# Mutating a minibinder against phloem protein 2

The target is phloem protein 2 from the fabids, a group of flowering plants. The sequence used here may be just one domain of it.

Target sequence: MGKNCFMFYARDLSITWSENNNYWTWRQLKDASEESIEIAELVDVCWLEVHGKFDTKKLSPASLYEVTFVVMLKCPARGWKIPVNVALNLPDGSKQERKVGMLQQPKEQWMEIPVGEFRTSPEMLGEIQVSMYEFDGGKWKGGLIIKGVKIQPKTTC

Starting binder, a 92-residue minibinder: MAEIEINVPRLKSKFGSSPRTMLRRVLEHAVATFEKEGYSASQEVGENSGVLSFDSGPRVRIKFNPDSSDTISAKELFDEIMKAAREALARQ

Co-folded model of the target and the binder:
């Protein structure tokens, strides 16, 4: 398997009000072998809205890809009793959309949230948009950390 | 009591939601923000309009031009509503 994999970090995403310290805090994440990356920590919002746009041109041809958000819930985290929406918009105009319960996974651990999948093909050349959002009812949310979005081949067993 | 009217272009719809639904969500966000600050506020959404009201009296009225070729995002609209609401509260 020599298929291309991509990780798009939080700074590559559009996060509504991410430069307002009342809503989001940017933190450094360091590992032993690399320079730090920035992660986005949700302080307090009612309006969670995150988008990423990626060009499928660099992906391996004729391959099944899975798109996932990489996130964590801190302890404590607030406002996650209601599900969050995730969506994948594809270059052929199709859309995959689902609701995700955020409290079904352990806190303080990175979790991968599947958004959708697609097979690369000529009609799938172009821009995809990945979204995570929840902004109904004025409910305050906090304690989410966003690392980024992974786009990786699914057929690797 | 102070009432500030803001006139805005058409609200950009997203995620299959109508502009009226998106306005309700923006106003809910504004109410939640002011309630966290200790105010008592409410909102109403009408056809091409909306109102943010404080129990103490001030109001912000939002009116849209549904035929405008220009749009305003939910983020921009929220910022405008908050600015107007804080101005109306300050005039009290």
């Amino acid at each position: 398997m020599g298929k291309n994999c991509f990780m798009f970090y939080a700074r590559d995403l559009s996060i509504t009000w991410s430069e307002n310290n009342n809503y989001w805090t940017w933190r450094q994440l360091k590992d032993a072998s690399e320079e730090s990356i920035e992660i986005a920590e949700l302080v307090d919002v009612c309006w969670l809205e995150v988008h990423g746009k990626f060009d499928t041109k660099k992906l391996s041809p004729a391959s099944l890809y899975e798109v996932t958000f990489v996130v964590m819930l801190k302890c404590p985290a607030r406002g996650w009793k209601i599900p969050v929406n995730v969506a994948l918009n594809l270059p052929d105009g199709s859309k995959q959309e689902r609701k995700v319960g955020m409290l079904q996974q352990p806190k303080e651990q990175w979790m991968e949230i599947p958004v959708g999948e697609f097979r690369t093909s000529p009609e799938m050349l172009g821009e995809i948009q990945v979204s995570m959002y929840e902004f109904d009812g004025g409910k305050w949310k906090g304690g989410l950390i966003i690392k980024g979005v992974k786009i990786q081949p699914k057929t690797t067993c | 009591m102070a009432e500030i009217e803001i006139n805005v272009p058409r609200l950009k719809s997203k995620f299959g939601s109508s502009p009226r639904t998106m306005l309700r969500r923006v106003l809910e966000h504004a109410v939640a923000t002011f309630e966290k600050e200790g105010y008592s506020a409410s909102q109403e959404v009408g056809e091409n309009s909306g109102v943010l009201s404080f129990d103490s009296g001030p109001r912000v009225r939002i009116k849209f031009n549904p035929d405008s070729s220009d749009t305003i995002s939910a983020k921009e609209l929220f910022d405008e509503i908050m600015k107007a609401a804080r101005e109306a509260l300050a005039r009290q």

The site on the target is built mostly from loops, which supply T16, W17, E19, Y23, D44, V45, C46, W47, R78, F135, D136, G137, G138 and W140. Strands add E49, H51, K95 and Y133. Every structure and every effect on binding described here comes from computation, not experiment.

Each step mutates the binder and compares the result with the parent sequence, meaning the best design up to that point.

## F15N

Q: Binder F15 sits in a loop and rests against target E49, H51, Y133 and F135. Will F15N let the binder engage the target more strongly?

A: No, it is predicted to bind less strongly, and the variant cannot be placed reliably on the target. A small, polar asparagine probably makes a poor substitute for a ring on this largely aromatic patch. The parent sequence stays.

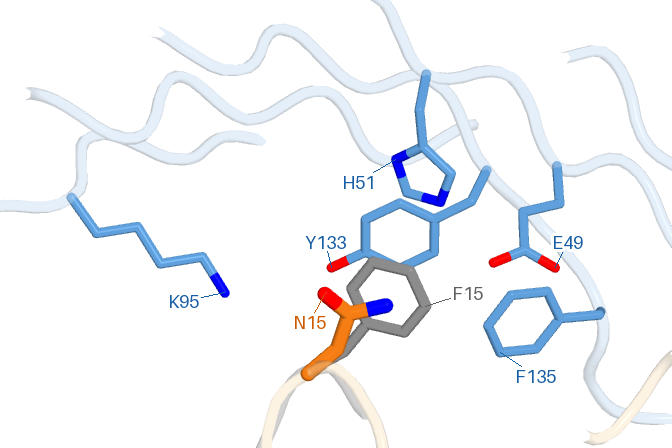
F15N near target E49, H51, K95, Y133 and F135, with the old side chain in gray, the new one in orange and the target's residues in blue. In every panel, a dashed line is a polar contact in that particular model; the text counts only contacts that most of the models share.

## F15E + S18D

Q: F15 covers that same patch, while binder S18, also in a loop, has no lasting contact with the target. Can F15E + S18D out-bind the parent sequence?

A: No, it is predicted to fall far short, with no dependable binding position. Glutamate may both remove nonpolar contact and repel target E49, though S18D could share the blame. Neither mutation is kept.

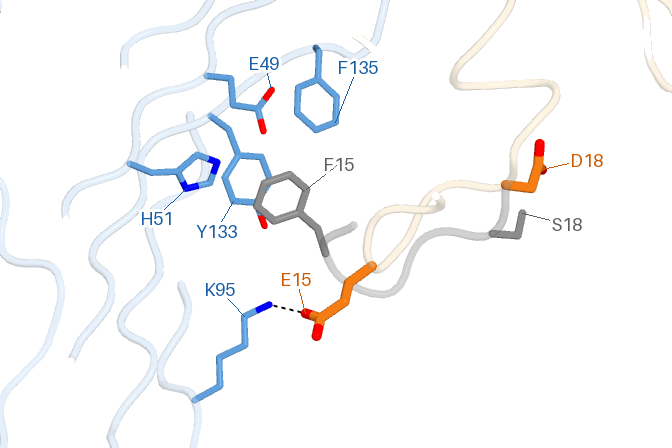
F15E + S18D, shown with target E49, H51, K95, Y133 and F135.

## M22F

Q: Binder M22, in helix 1, lies against target W47 and F135. What is the expected outcome of M22F relative to the parent sequence?

A: Binding is likely impaired, and the modelled placement becomes uncertain. Both side chains are hydrophobic, but flexible methionine may fit beside the target's rings in a way that rigid phenylalanine cannot. M22 stays.

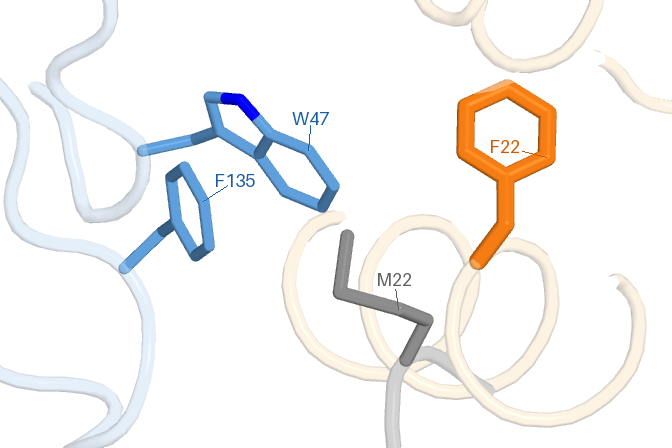
M22F beside target W47 and F135.

## K14Q + E28K

Q: Binder K14, in a loop, forms a salt bridge with target E49. Binder E28, in helix 1, touches target G137 and hydrogen-bonds to its backbone, but lies near the like charge of D136. Does K14Q + E28K damage binding?

A: It doesn't; predicted binding is about the same. Q14 only grazes E49. K28 still touches G137, without the hydrogen bond or the like-charge pairing. The losses may offset the relief from repulsion, or these contacts may simply matter little. The pair is not carried forward.

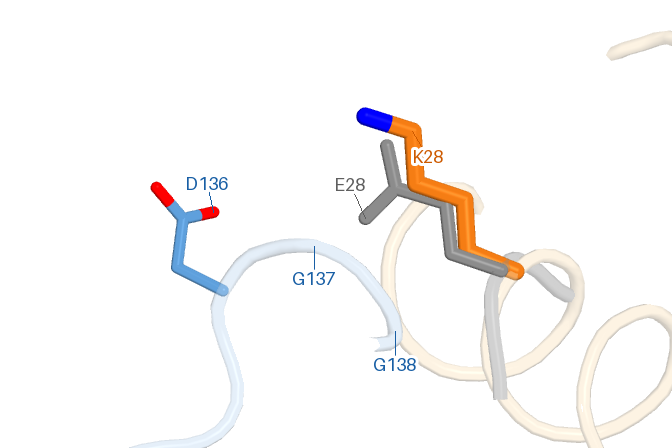
E28K next to target D136, G137 and G138.

## H29F

Q: Binder H29, in helix 1, contacts target W17 and C46. If H29F is introduced, what happens to binding?

A: Predicted binding increases greatly. F29 keeps W17 and C46 and also reaches target Y23, V45, W47 and W140. These residues form a hydrophobic, ring-rich pocket, which phenylalanine probably fills better than the smaller, more polar histidine. The H29F variant becomes the parent sequence.

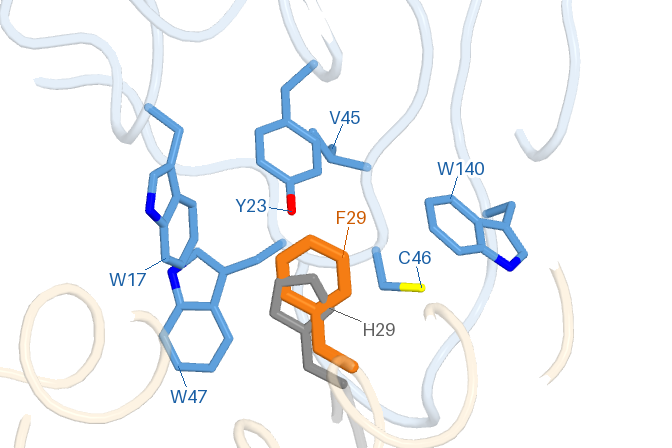
H29F among target W17, Y23, V45, C46, W47 and W140.

## A74W

Q: Binder A74, in helix 2, sits against target W47. Is the A74W variant a poorer binder than the parent sequence?

A: Yes, it is predicted to be poorer. W74 still touches W47 and gains no other partner, so the contacts alone do not explain the drop. There may be too little room here for a large ring. A74 stays.

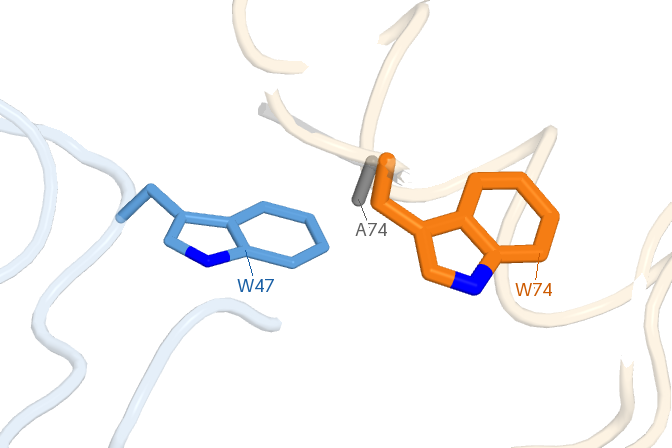
A74W against target W47.

## F78Q + D79N

Q: In helix 2 of the parent sequence, F78 leans on target W17 and D79 hydrogen-bonds to it. Will F78Q + D79N let the binder engage the target more strongly?

A: No, predicted binding is far weaker, and no convincing arrangement of the complex emerges. Losing both an aromatic partner and a charged hydrogen-bond acceptor probably loosens the hold on W17, but this step cannot separate the effects. Both mutations are discarded.

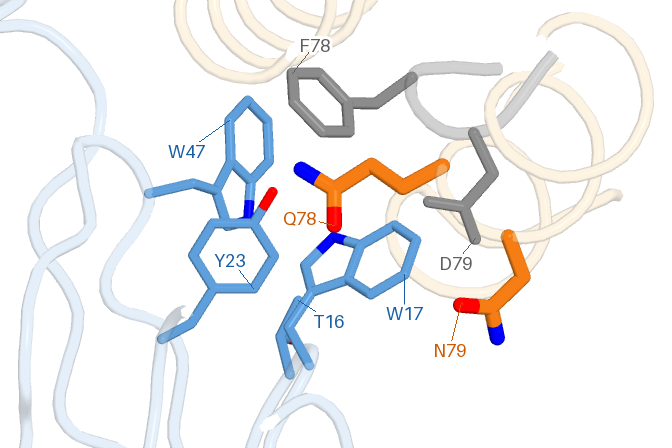
F78Q + D79N, shown with target T16, W17, Y23 and W47.

## F15M

Q: The binder's loop residue F15 contacts target E49, H51, Y133 and F135. Can the F15M variant out-bind the parent sequence?

A: No, the prediction is a tie. M15 gives up E49 but still covers H51, Y133 and F135. Set beside the asparagine result, this suggests that the position needs a sizeable nonpolar side chain, which need not be a ring. With nothing gained, F15 stays.

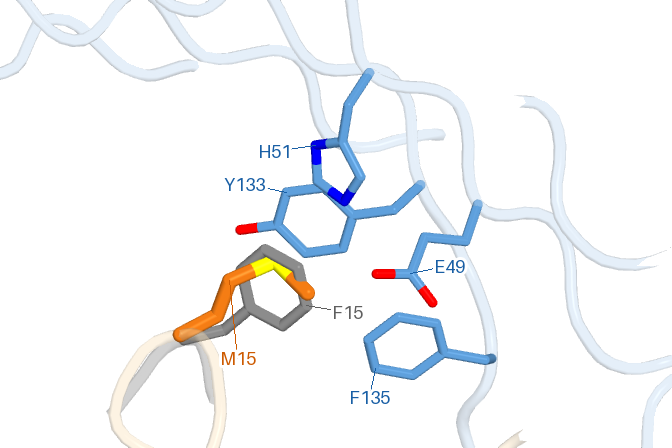
F15M near target E49, H51, Y133 and F135.

## D79M

Q: Binder D79, in helix 2, accepts a hydrogen bond from target W17. What is the expected outcome of D79M relative to the parent sequence?

A: Binding is likely impaired, and by a wide margin. M79 touches W17 without the hydrogen bond, and binder F29 loses its contact with target V45. Aspartate may help fix the binder's position against W17, a job that nonpolar contact does not replace. D79 stays.

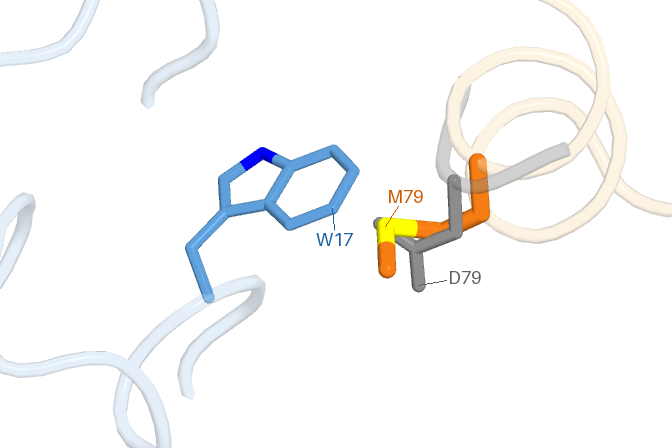
D79M beside target W17.

## V26F

Q: Binder V26, in helix 1, is nestled against target W47. Does V26F damage binding?

A: It does; predicted binding suffers badly, and the binder has no well-defined position on the target. Valine probably fits closely against the tryptophan, so a much larger ring may push the surfaces apart. V26 stays.

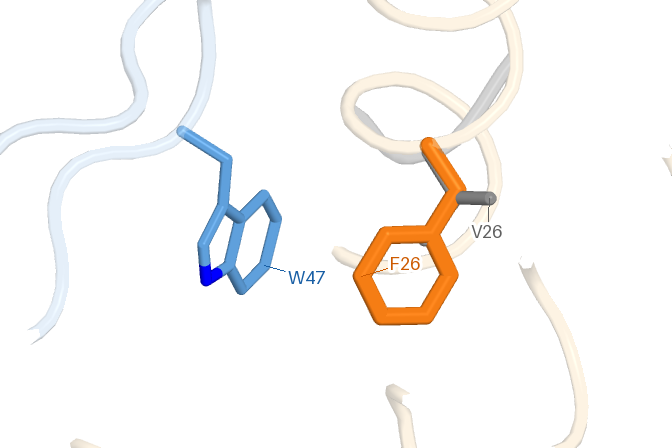
V26F against target W47.

## K14I + R25Y

Q: The binder's loop residue K14 pairs with target E49. Binder R25, in helix 1, lies along target W47, F135 and D136 and forms a salt bridge with D136. If K14I + R25Y is introduced, what happens to binding?

A: Predicted binding decreases. I14 now touches F135, while Y25 keeps the arginine's neighbours and hydrogen-bonds to D136. Binder F15 trades target E49 for S131, and binder R24 loses its own salt bridge to D136. The lost charge pairs or the shifted loop contacts could be responsible, and neither mutation can be singled out. The parent sequence is unchanged.

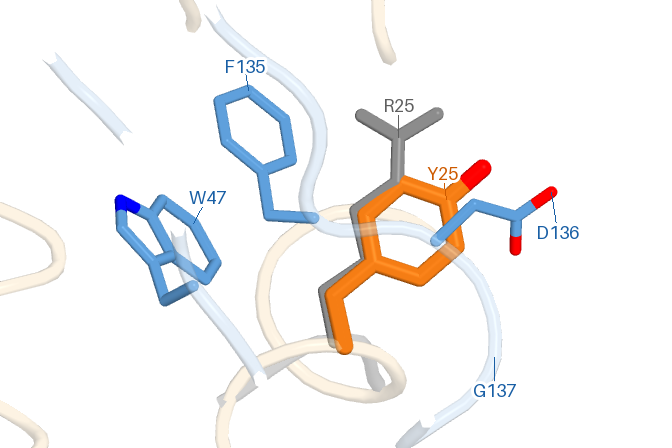
R25Y near target W47, F135, D136 and G137.

## E28P

Q: Binder E28, in helix 1, hydrogen-bonds to the backbone of target G137, close to the negative charge of D136. Is the E28P variant a poorer binder than the parent sequence?

A: Yes, it is predicted to be much poorer. P28 only brushes G137 and G138. Other binder residues lose target partners too: F15 loses E49, M22 loses F135, and R24 loses its salt bridge to D136. Since lysine appears tolerated here alongside K14Q, the likely cause is proline distorting the helix, more than the loss of glutamate. E28 stays.

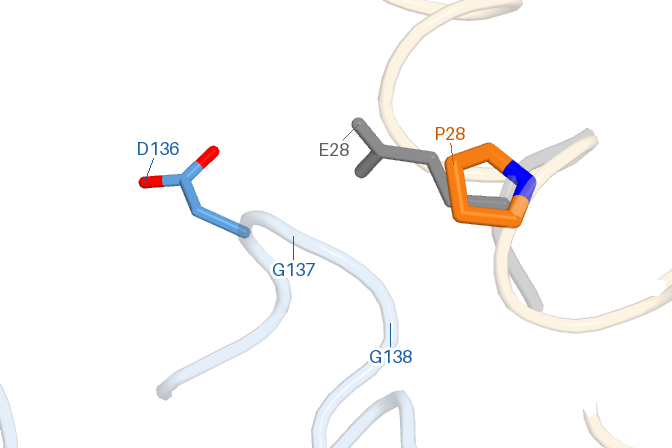
E28P next to target D136, G137 and G138.

## F78L

Q: Binder F78, in helix 2, sets its ring against target W17. Will F78L let the binder engage the target more strongly?

A: No, it is predicted to bind far less strongly. L78 still reaches W17, but binder K75 loses target T16 and binder D79 loses its hydrogen bond to W17. Hydrophobicity alone seems insufficient, and the broad ring may be what seats this stretch of helix. F78 stays.

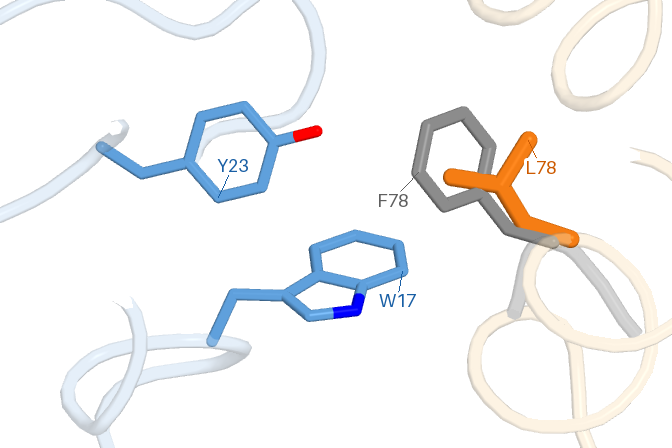
F78L near target W17 and Y23.

## F29L + A74L

Q: Binder F29, in helix 1, occupies the pocket formed by target W17, Y23, V45, C46, W47 and W140, and binder A74, in helix 2, abuts W47. Can F29L + A74L out-bind the parent sequence?

A: No, the prediction puts it far behind, and where it would sit is unclear. Leucine may underfill the pocket at position 29 and crowd W47 at position 74. That would agree with the H29F and A74W results, though either mutation could dominate. Neither is kept.

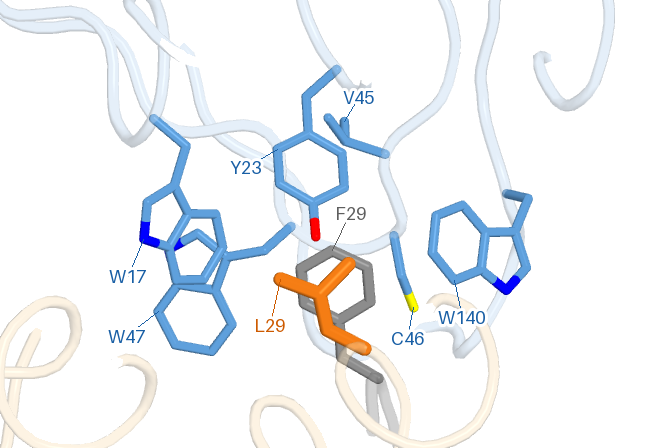
F29L among target W17, Y23, V45, C46, W47 and W140.

## F15K + F29Y

Q: Binder F15 covers the target patch around H51, Y133 and F135, and binder F29 fills the pocket lined by W17, W47 and W140. What is the expected outcome of F15K + F29Y relative to the parent sequence?

A: Binding is likely to be severely impaired, and the model finds no trustworthy placement. Lysine puts a charge where nonpolar residues have fared best, and tyrosine may bury a hydroxyl with no partner. F29Y is not tested alone, so its own cost is unknown. Both phenylalanines stay.

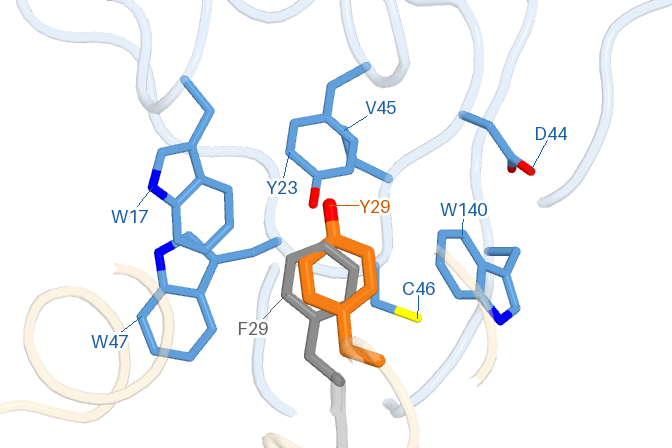
F29Y, shown with target W17, Y23, D44, V45, C46, W47 and W140.

## S13T + R25G

Q: Binder S13, in a loop, makes no consistent contact with the target. Binder R25, in helix 1, touches target W47 and F135 and forms a salt bridge with D136. Does S13T + R25G damage binding?

A: It doesn't; predicted binding improves. T13 has no consistent contact either, and G25 only skims W47 and F135, so the contacts do not explain the gain. Removing a long side chain might let the helix settle more comfortably, but the credit cannot be divided between the mutations. The R25 salt bridge does appear dispensable. Both mutations join H29F in the new parent sequence.

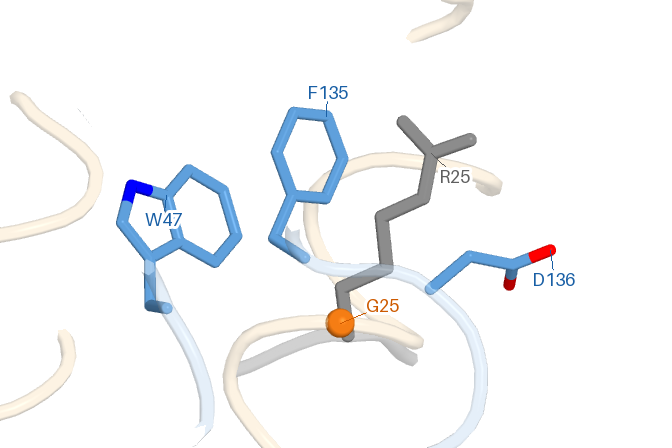
R25G near target W47, F135 and D136.

## V26S + F78L

Q: Binder V26, in helix 1, rests on target W47, and binder F78, in helix 2, rests on target W17. If V26S + F78L is introduced, what happens to binding?

A: Predicted binding decreases sharply, and the binder's position can no longer be modelled with confidence. F78L alone is very costly in the earlier parent sequence and may account for this. Serine probably also weakens the nonpolar contact with W47, but that effect is not isolated. The pair is dropped.

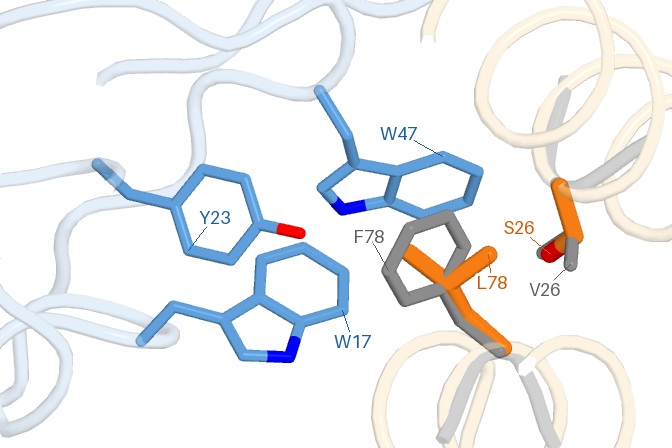
V26S + F78L, laid onto the earlier design's pose, with target W17, Y23 and W47.

## The resulting design

The best design overall carries S13T + R25G + H29F. It is predicted to bind far better than the starting binder, and its interface is modelled with confidence.

Final sequence: MAEIEINVPRLKTKFGSSPRTMLRGVLEFAVATFEKEGYSASQEVGENSGVLSFDSGPRVRIKFNPDSSDTISAKELFDEIMKAAREALARQ

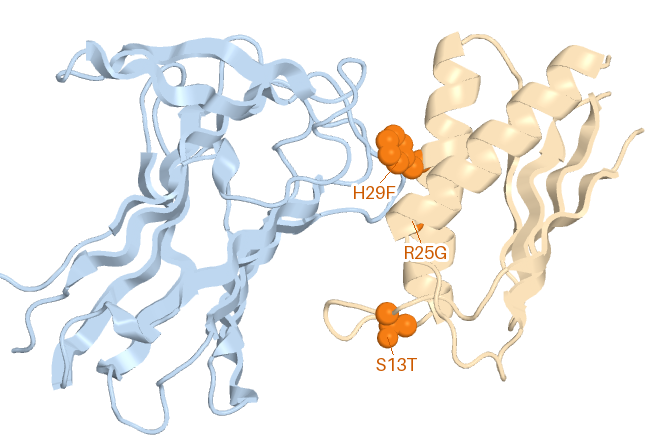
The whole final complex, with the target in pale blue, the binder in pale orange and the side chains that differ from the start as orange spheres.

## What this target wants from a binder

The predictions favor a close, mostly hydrophobic fit around the target's tryptophans. The clearest gain comes from phenylalanine at binder position 29, in the pocket of target W17, Y23, V45, C46, W47 and W140. Target W17 is also best served by a ring at binder position 78 and a hydrogen-bonding aspartate at 79. Around target W47, the predictions favor flexible methionine at binder position 22, compact valine at 26 and alanine at 74. Binder position 15 calls for a sizeable nonpolar residue, either phenylalanine or methionine, against target H51, Y133 and F135.

The salt bridges from binder K14 and R25 look less essential, and glycine at 25 is favored when paired with threonine at 13. The final model also pairs binder K36 with target D44 and binder K75 with target E19, but no step tests those positions.

The predictions argue against large rings at binder positions 22, 26 and 74, polar or charged residues at 15, and proline at 28 in helix 1. They also disfavor leucine at 78 and methionine at 79, both of which still touch target W17 but disturb the contacts around them.